Side-chain requirements of a minibinder against mycothiol acetyltransferase

The site considered here on mycothiol acetyltransferase, an enzyme from Actinomycetes, posed a problem of mixed chemistry. Its helices presented aromatic and small residues alongside charged side chains of both signs, while its glycine-rich loops offered much of their surface as backbone. A binder had to cover this uneven surface while compensating the polar groups for the water it displaced.

The target sequence was: MSADLTFRQPHENDHARVLAALGPWWGGLKGEAGAKERALLVPRLYFQHFTTTSRLAERPDGTLAAFLIGFVSQTDPDTAYIHFVGVDPELHGQGIGRSLYEWFFGQVRGSGVRRVKCITSPQNTASRAYHARLGFEVSDVLPDYDGPGLDRVAFSRGIAA

The starting design, a helical minibinder of 75 residues, was: GELTELERDDIYYDALWYAQQFKENVQQAAAGDDTPEIREYIRKAFRRAMRLAIRLVGTPKDALKLVMAMYRKLP

This is the structural model for those sequences.
């Protein structure tokens, strides 16, 4: 049956629940090392300081179903950034990821934001195709973006008032 | 009722993501990490891609054609 989800602002103690998903929701990609690498992208601070622009979805029994971590840029207040998004694999194909992006666009538009940005690895062909479908412009490969050999592709999308 | 274009896209891009996971795990096994654990991840990714593809195209036979077309086009 389609999920009956509750969407809410994250709290600090949701950090551990998100960490627990970083292995299994990515299909064990790169094993335990891969899960640890992903965990470094989601430090506790996002659940302390960025919760009003982030979103968590839960099943009726309270289990984690999806999340989005994002914020408004301090450097460029016309821009907001989506840092990390996850959806439980059992719930794929139901538009939950799209609804989280749409929620975020609405949430930050009220703050005067006109553009949303995010990144992925160049090898993540599915993410590149998905973001293009959601109306993001997709950059060329940006070499050494996060350090030597850590290339990225950037996404940018306008959001109208 | 019938799937809307947005609903079809939601299913399609999640199926593509699993086809990508399938291919990446196959490549990892071919590179020397052919373990029971990696084989299980291959099976899970394939099954999930197929379940989503069946929702798009109606039959396992046509779903397999779709998933393999995705596979061949992925790097």
């Amino acid at each position: 049956m389609s999920a009956d989800l509750t969407f809410r602002q994250p709290h600090e103690n949701d950090h551990a629940r998100v960490l627990a998903a970083l292995g299994p929701w990515w299909g064990g990609l790169k094993g335990e090392a891969g899960a640890k690498e992903r965990a470094l992208l989601v430090p506790r601070l996002y659940f302390q300081h960025f919760t009003t622009t982030s979103r968590l979805a839960e099943r009726p029994d309270g289990t984690l179903a999806a999340f989005l971590i994002g914020f408004v840029s301090q450097t460029d207040p016309d821009t907001a950034y989506i840092h990390f998004v996850g959806v439980d694999p059992e719930l794929h194909g139901q538009g939950i990821g799209r609804s989280l992006y749409e929620w975020f666009f609405g949430q930050v538009r009220g703050s005067g934001v006109r553009r949303v940005k995010c990144i992925t690895s160049p090898q993540n062909t599915a993410s590149r195709a998905y973001h293009a479908r959601l109306g993001f412009e997709v950059s060329d490969v940006l070499p050494d973006y996060d350090g030597p050999g850590l290339d990225r592709v950037a996404f940018s999308r306008g959001i109208a008032a | 009722g019938e799937l809307t274009e947005l609903e079809r896209d939601d299913i399609y891009y999640d199926a593509l993501w699993y086809a990508q996971q399938f291919k990446e795990n196959v490549q990892q096994a071919a590179a020397g990490d052919d373990t029971p654990e990696i084989r299980e991840y291959i099976r899970k990714a394939f099954r999930r891609a197929m379940r989503l593809a069946i929702r798009l195209v109606g039959t396992p036979k046509d779903a397999l054609k779709l998933v393999m077309a995705m596979y061949r086009k992925l790097p």

Each step applied one or more substitutions to the incumbent, the best design up to that point. All structures and outcomes came from computation, and none was measured experimentally.

Step 1. The substitutions D10N, W17F and Q21N were made together in the binder's first helix. D10 had lain against target G95 and formed a salt bridge with R98, W17 had rested on target W26 and A126, and Q21 had grazed W26. Following these changes, the complex showed greatly impaired predicted binding, and the starting design was retained. N10 offered R98 only a hydrogen bond, F17 lay against target H92, and N21 remained peripheral. Loss of either the charge or the larger ring could have been responsible.

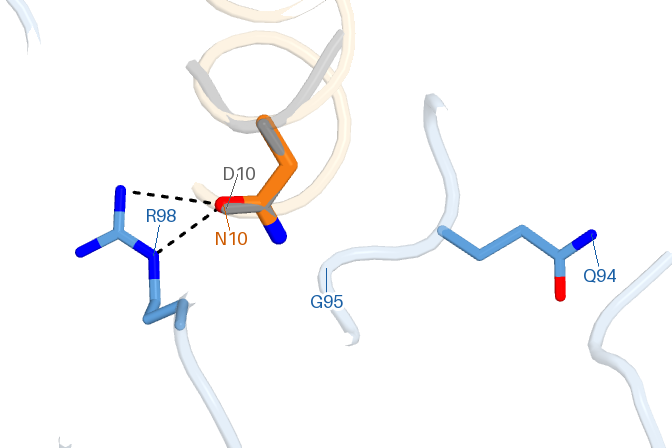
D10N is shown near target Q94, G95 and R98, with the old side chain in gray, the new one in orange and the target's residues in blue. Here and below, any dashes link polar atoms that lie close in one sampled model; a bond that most other predictions lack is treated as absent in the text.

Step 2. D9L, D10E and E24D altered acidic residues of the first helix. D9 had paired with target R133 and D10 with target R98, whereas E24 had only brushed target L29 and Q123. Computationally, this binder bound far less favorably than the incumbent and was discarded. No reliable placement on the target was obtained. Leucine cannot form the salt bridge to R133, which may have mattered, but its effect was not isolated.

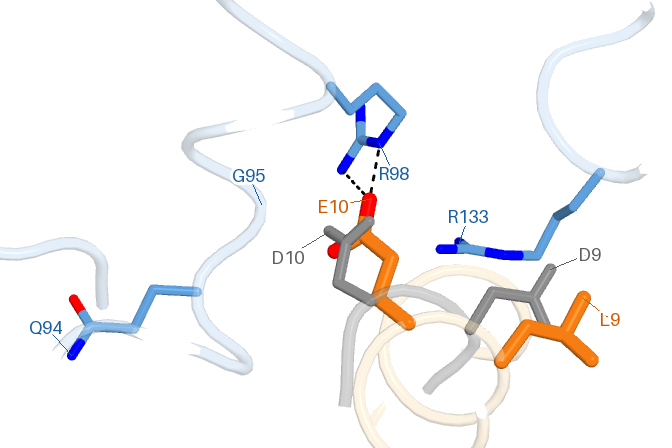
D10E and D9L are shown with target Q94, G95, R98 and R133.

Step 3. E5L and L6Y in the first helix were combined with R48E in the second. E5 had scarcely reached target R133, L6 had leaned on target R98, and R48 had contacted target P89 while pairing with E90. The predicted verdict was sharply reduced binding, so the incumbent stood. The binding mode was too uncertain to assign contacts. Repulsion between the new E48 and target E90 was one plausible cause, although the other substitutions may have contributed.

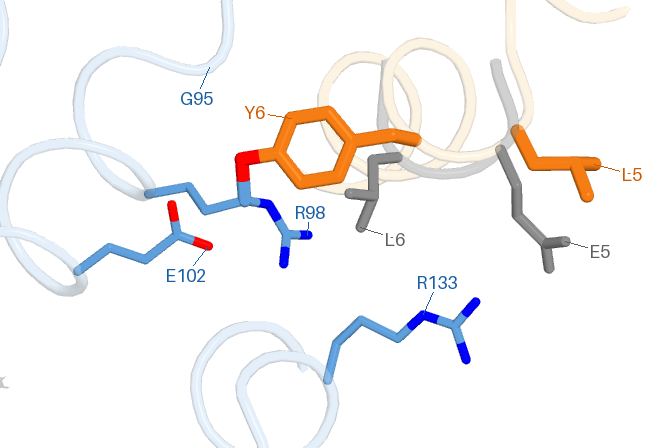
L6Y and E5L are shown with target G95, R98, E102 and R133.

Step 4. P60E replaced a proline in the third helix that had no persistent contact with the target. Introducing it left the predicted affinity about the same, and it was not adopted. The glutamate likewise found no lasting partner, presumably because the position lay away from the interface.

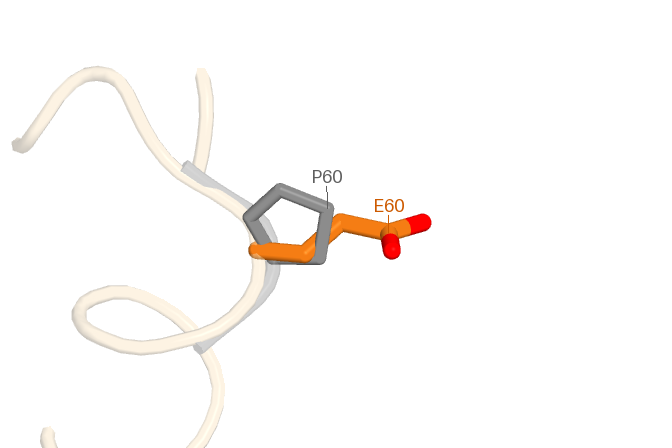
P60E is shown with no target residue close enough to be drawn.

Step 5. D10S shortened the first-helix aspartate that had contacted target G95 and paired with R98. Following this substitution, the modelled complex showed impaired binding, and the aspartate was kept. Serine settled against target G93 and hydrogen-bonded to the backbone of Q94 and G95, while binder D14 lost its packing against G93. The new hydrogen bonds apparently did not compensate for the salt bridge.

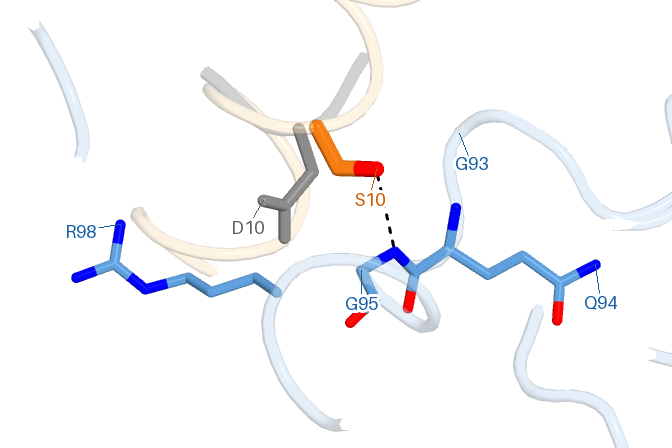
D10S is shown with target G93, Q94, G95 and R98.

Step 6. Y13R replaced the first-helix tyrosine that had nestled against target A129, Y130 and R133. Computationally, the variant compared very unfavorably with the incumbent and was rejected. It could not be positioned with confidence, so any explanation rested on general chemistry: a flexible cation would probably suit this patch poorly, particularly beside the positive charge of R133.

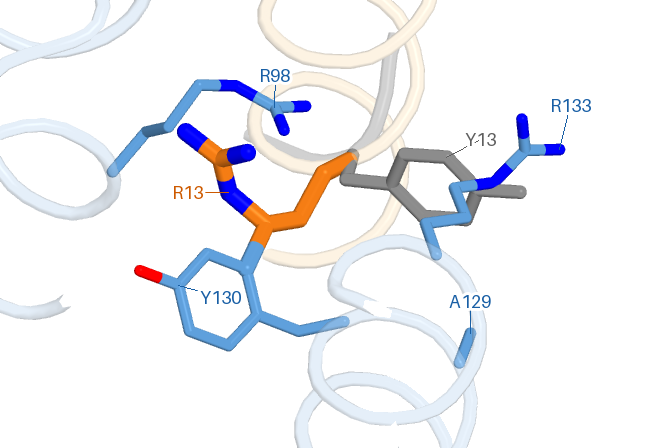
Y13R is shown with target R98, A129, Y130 and R133.

Step 7. Y13L, L16M and Q21E were introduced along the first helix. Y13 had covered target A129, Y130 and R133, L16 had met target A126, and Q21 had lain at the edge of target W26. The computed verdict was much reduced binding, and none of the substitutions was retained. L13 kept the tyrosine's partners, M16 reached A129 as well as A126, and E21 stayed marginal. These contacts did not explain the loss, although leucine may have filled the patch less completely than a ring.

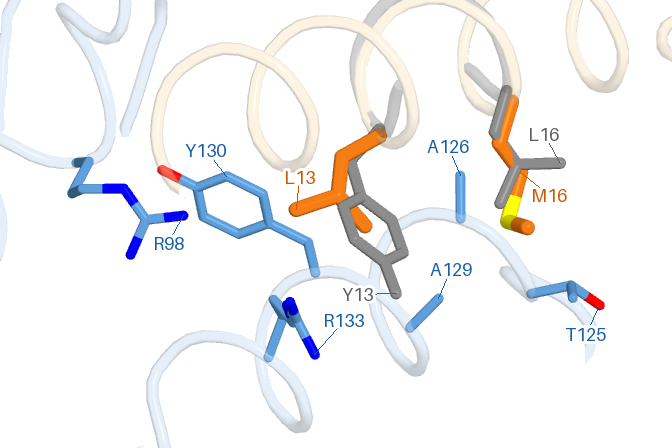
Y13L and L16M are shown with target R98, T125, A126, A129, Y130 and R133.

Step 8. Y13S removed the ring that had lain across target A129, Y130 and R133. Introducing it lowered the predicted affinity substantially, and the tyrosine stayed. Serine still touched Y130 and hydrogen-bonded to R133, but it no longer reached A129, and binder Y18 lost its hydrogen bond to target H92. Binder Y12 came into contact with R133. A small polar group seemed unable to replace the broad aromatic surface.

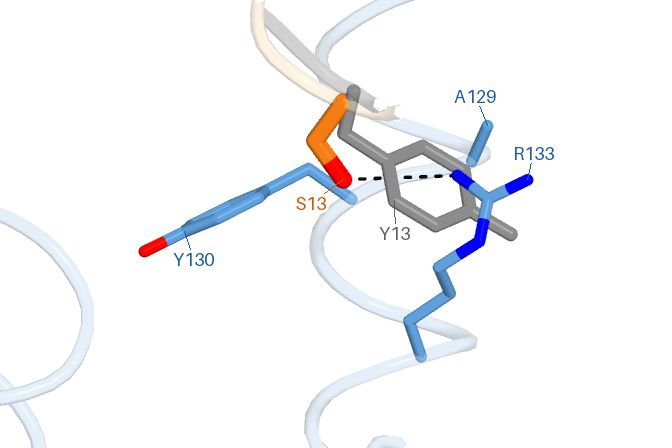
Y13S is shown with target A129, Y130 and R133.

Step 9. D14K reversed the charge of a first-helix residue that had sat against target H92 and G93 and hydrogen-bonded to the G93 backbone. Following the reversal, the complex showed impaired predicted binding, and the variant was set aside. Lysine retained only the H92 contact. Binder D10 gained contacts with G93 but lost its salt bridge to target R98, and binder R55 lost its hydrogen bond to G93. The long cationic side chain probably disturbed the polar network around this loop.

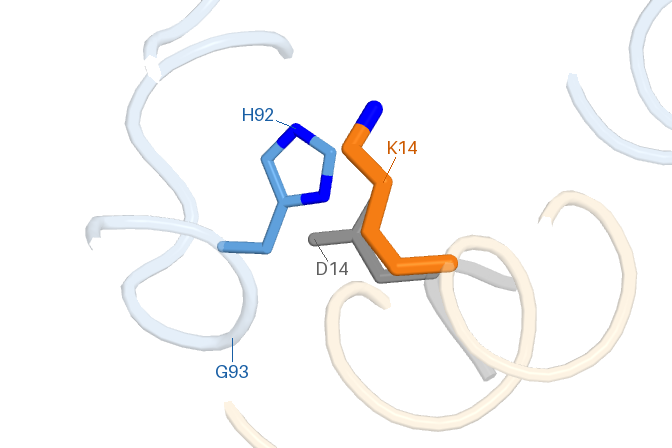
D14K is shown with target H92 and G93.

Step 10. L74E placed an acid in the binder's C-terminal loop, where leucine had rested on target T125. Computationally, this binder bound much less favorably than the incumbent and was dropped. Glutamate hardly reached T125, and binder Q20, although now packed against that residue, lost its hydrogen bond to the T125 backbone. The hydrogen bonds from binder Y18 and R55 to the target also disappeared, suggesting that the leucine had helped to seat the binder as a whole.

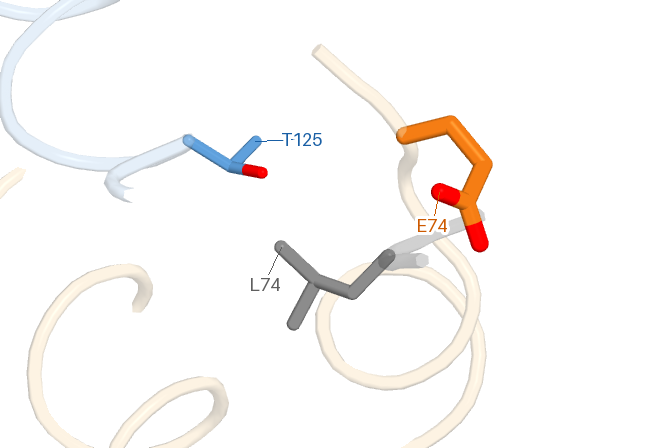
L74E is shown with target T125.

Step 11. D10Y put an aromatic ring in place of the aspartate that had adjoined target G95 and paired with R98. The predicted verdict was severely reduced binding, leaving the incumbent in place. Tyrosine spread over target G93, Q94 and G95, but the salt bridge was gone, as was the hydrogen bond between binder Y18 and target H92. As with serine, the missing charge was a likely cause, and bulk may have added to the penalty.

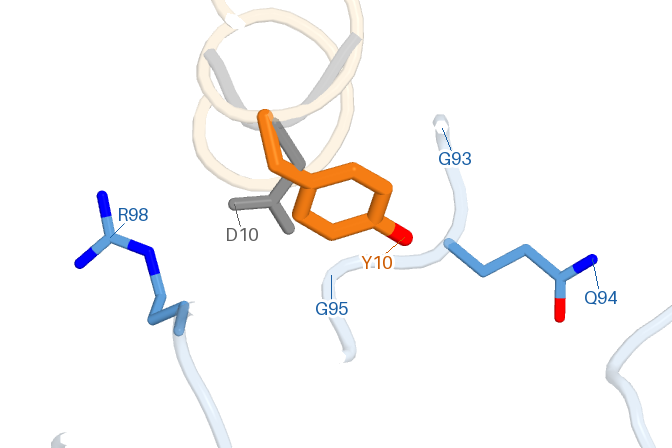
D10Y is shown with target G93, Q94, G95 and R98.

Step 12. L6E exchanged the leucine that had leaned on target R98, near the start of the first helix. Introducing it raised the predicted affinity, and this design became the incumbent. Glutamate preserved the packing and added a salt bridge to R98, which apparently outweighed its proximity to the like-charged target E102. Farther along the helix, binder N25 gained a hydrogen bond to the backbone of target L29, and binder Q28 packed against the same residue.

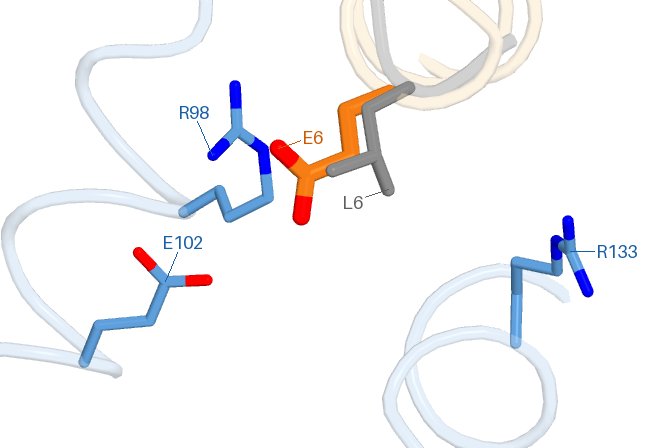
L6E is shown with target R98, E102 and R133.

Step 13. D14S, made in the design now carrying E6, replaced the aspartate that had engaged target H92 and G93. Following this substitution, the modelled complex showed impaired binding, and D14 was retained. Serine kept the H92 contact and the hydrogen bond to the G93 backbone, but no longer packed against G93. Binder E6 lost its salt bridge and binder N25 its hydrogen bond. Together with the lysine result, this suggested that the shape or charge of aspartate mattered beyond its hydrogen bond.

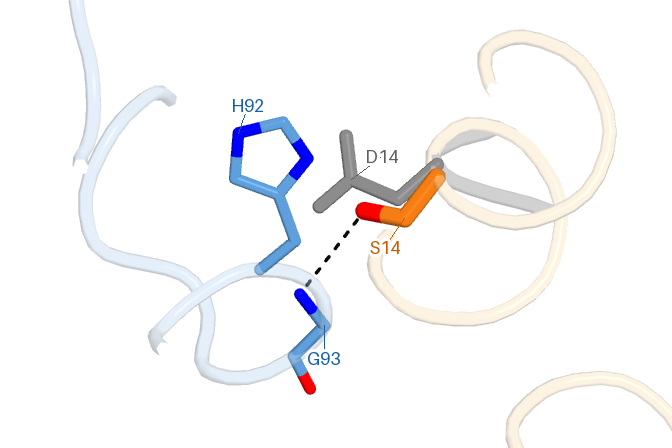
D14S is shown with target H92 and G93.

Step 14. E6K reversed the charge of the glutamate that had paired with target R98 close to E102. Computationally, the variant bound far less favorably than the incumbent and was not kept. Lysine formed a salt bridge with E102 while still lying against R98, and binder N25 and Q28 lost their contacts with target L29. Across leucine, glutamate and lysine, complementing R98 appeared more valuable than complementing E102.

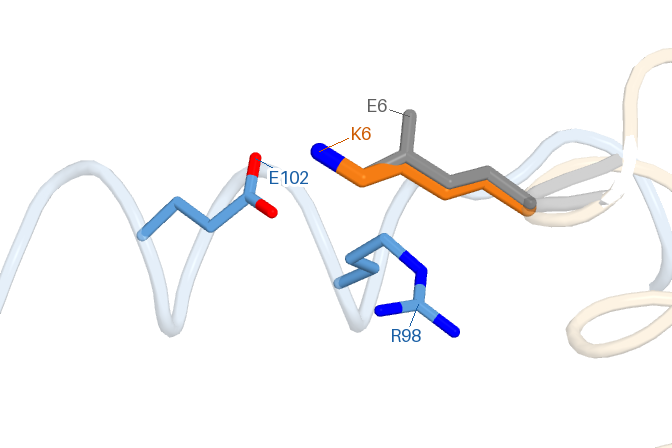
E6K is shown with target R98 and E102.

Step 15. E7K altered the neighboring first-helix glutamate, which had made no sustained contact with the target. The computed verdict was greatly reduced binding, and E7 remained. Lysine also lacked a stable partner, while binder N25 and Q28 again disengaged from target L29. Direct contacts did not account for so large an effect, but added positive charge may have weakened the attraction between this acidic stretch and the target's arginines.

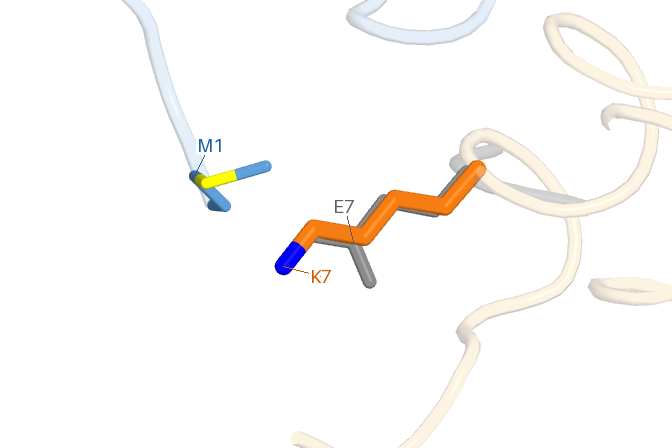
E7K is shown with target M1.

Step 16. Y18D, A19V and N25L were combined in the first helix. Y18 had packed against and hydrogen-bonded to target H92, A19 had lacked a regular partner, and N25 had hydrogen-bonded to the backbone of target L29. Introducing them raised the predicted affinity, and all three were carried forward. D18 preserved both interactions with H92, V19 stayed out of steady contact, and L25 lay against target G27 and L29. Binder Q21 and Q28 gained hydrogen bonds to the backbone of target W25 and K30, respectively, and binder E24 packed against L29, although binder P75 left target T125. Closer engagement of the loop around L29 probably helped, but no single substitution could be credited.

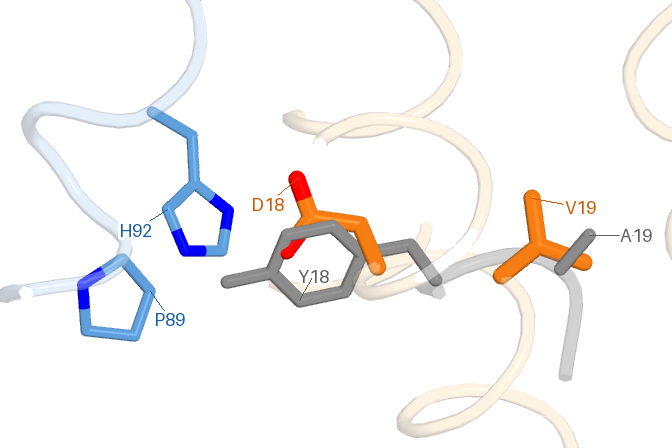
Y18D and A19V are shown with target P89 and H92.

The best design overall thus carried L6E, Y18D, A19V and N25L. It was predicted to bind far better than the starting design, and its interface was modelled with confidence.

Its sequence was: GELTEEERDDIYYDALWDVQQFKELVQQAAAGDDTPEIREYIRKAFRRAMRLAIRLVGTPKDALKLVMAMYRKLP

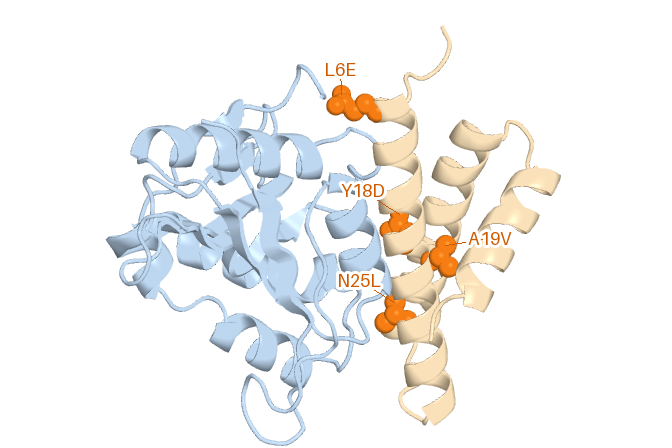
The final complex is shown with the target in pale blue, the binder in pale orange and the side chains that differ from the start as orange spheres.

The predictions favored an interface carried mainly by the binder's first helix, with an acidic stretch facing the target's arginines: E6 and D10 against R98, and E5 and D9 against R133. They favored tyrosine at binder position 13, over target A129, Y130 and R133, aspartate at position 14, beside target H92 and G93, and a nonpolar leucine at position 74, on target T125. Other features of the best design were not tested individually. These included hydrophobic L16 and W17 on target A126, L25 on target G27 and L29, D18 at target H92, R48 paired with target E90, and Q20, Q21, Q28 and R55 hydrogen-bonded to the target's backbone. The predictions argued against lysine at binder positions 6, 7 and 14, neutral replacements for D10, removal of the ring at position 13 and an acid at position 74, even where the replacement formed a new hydrogen bond or salt bridge of its own.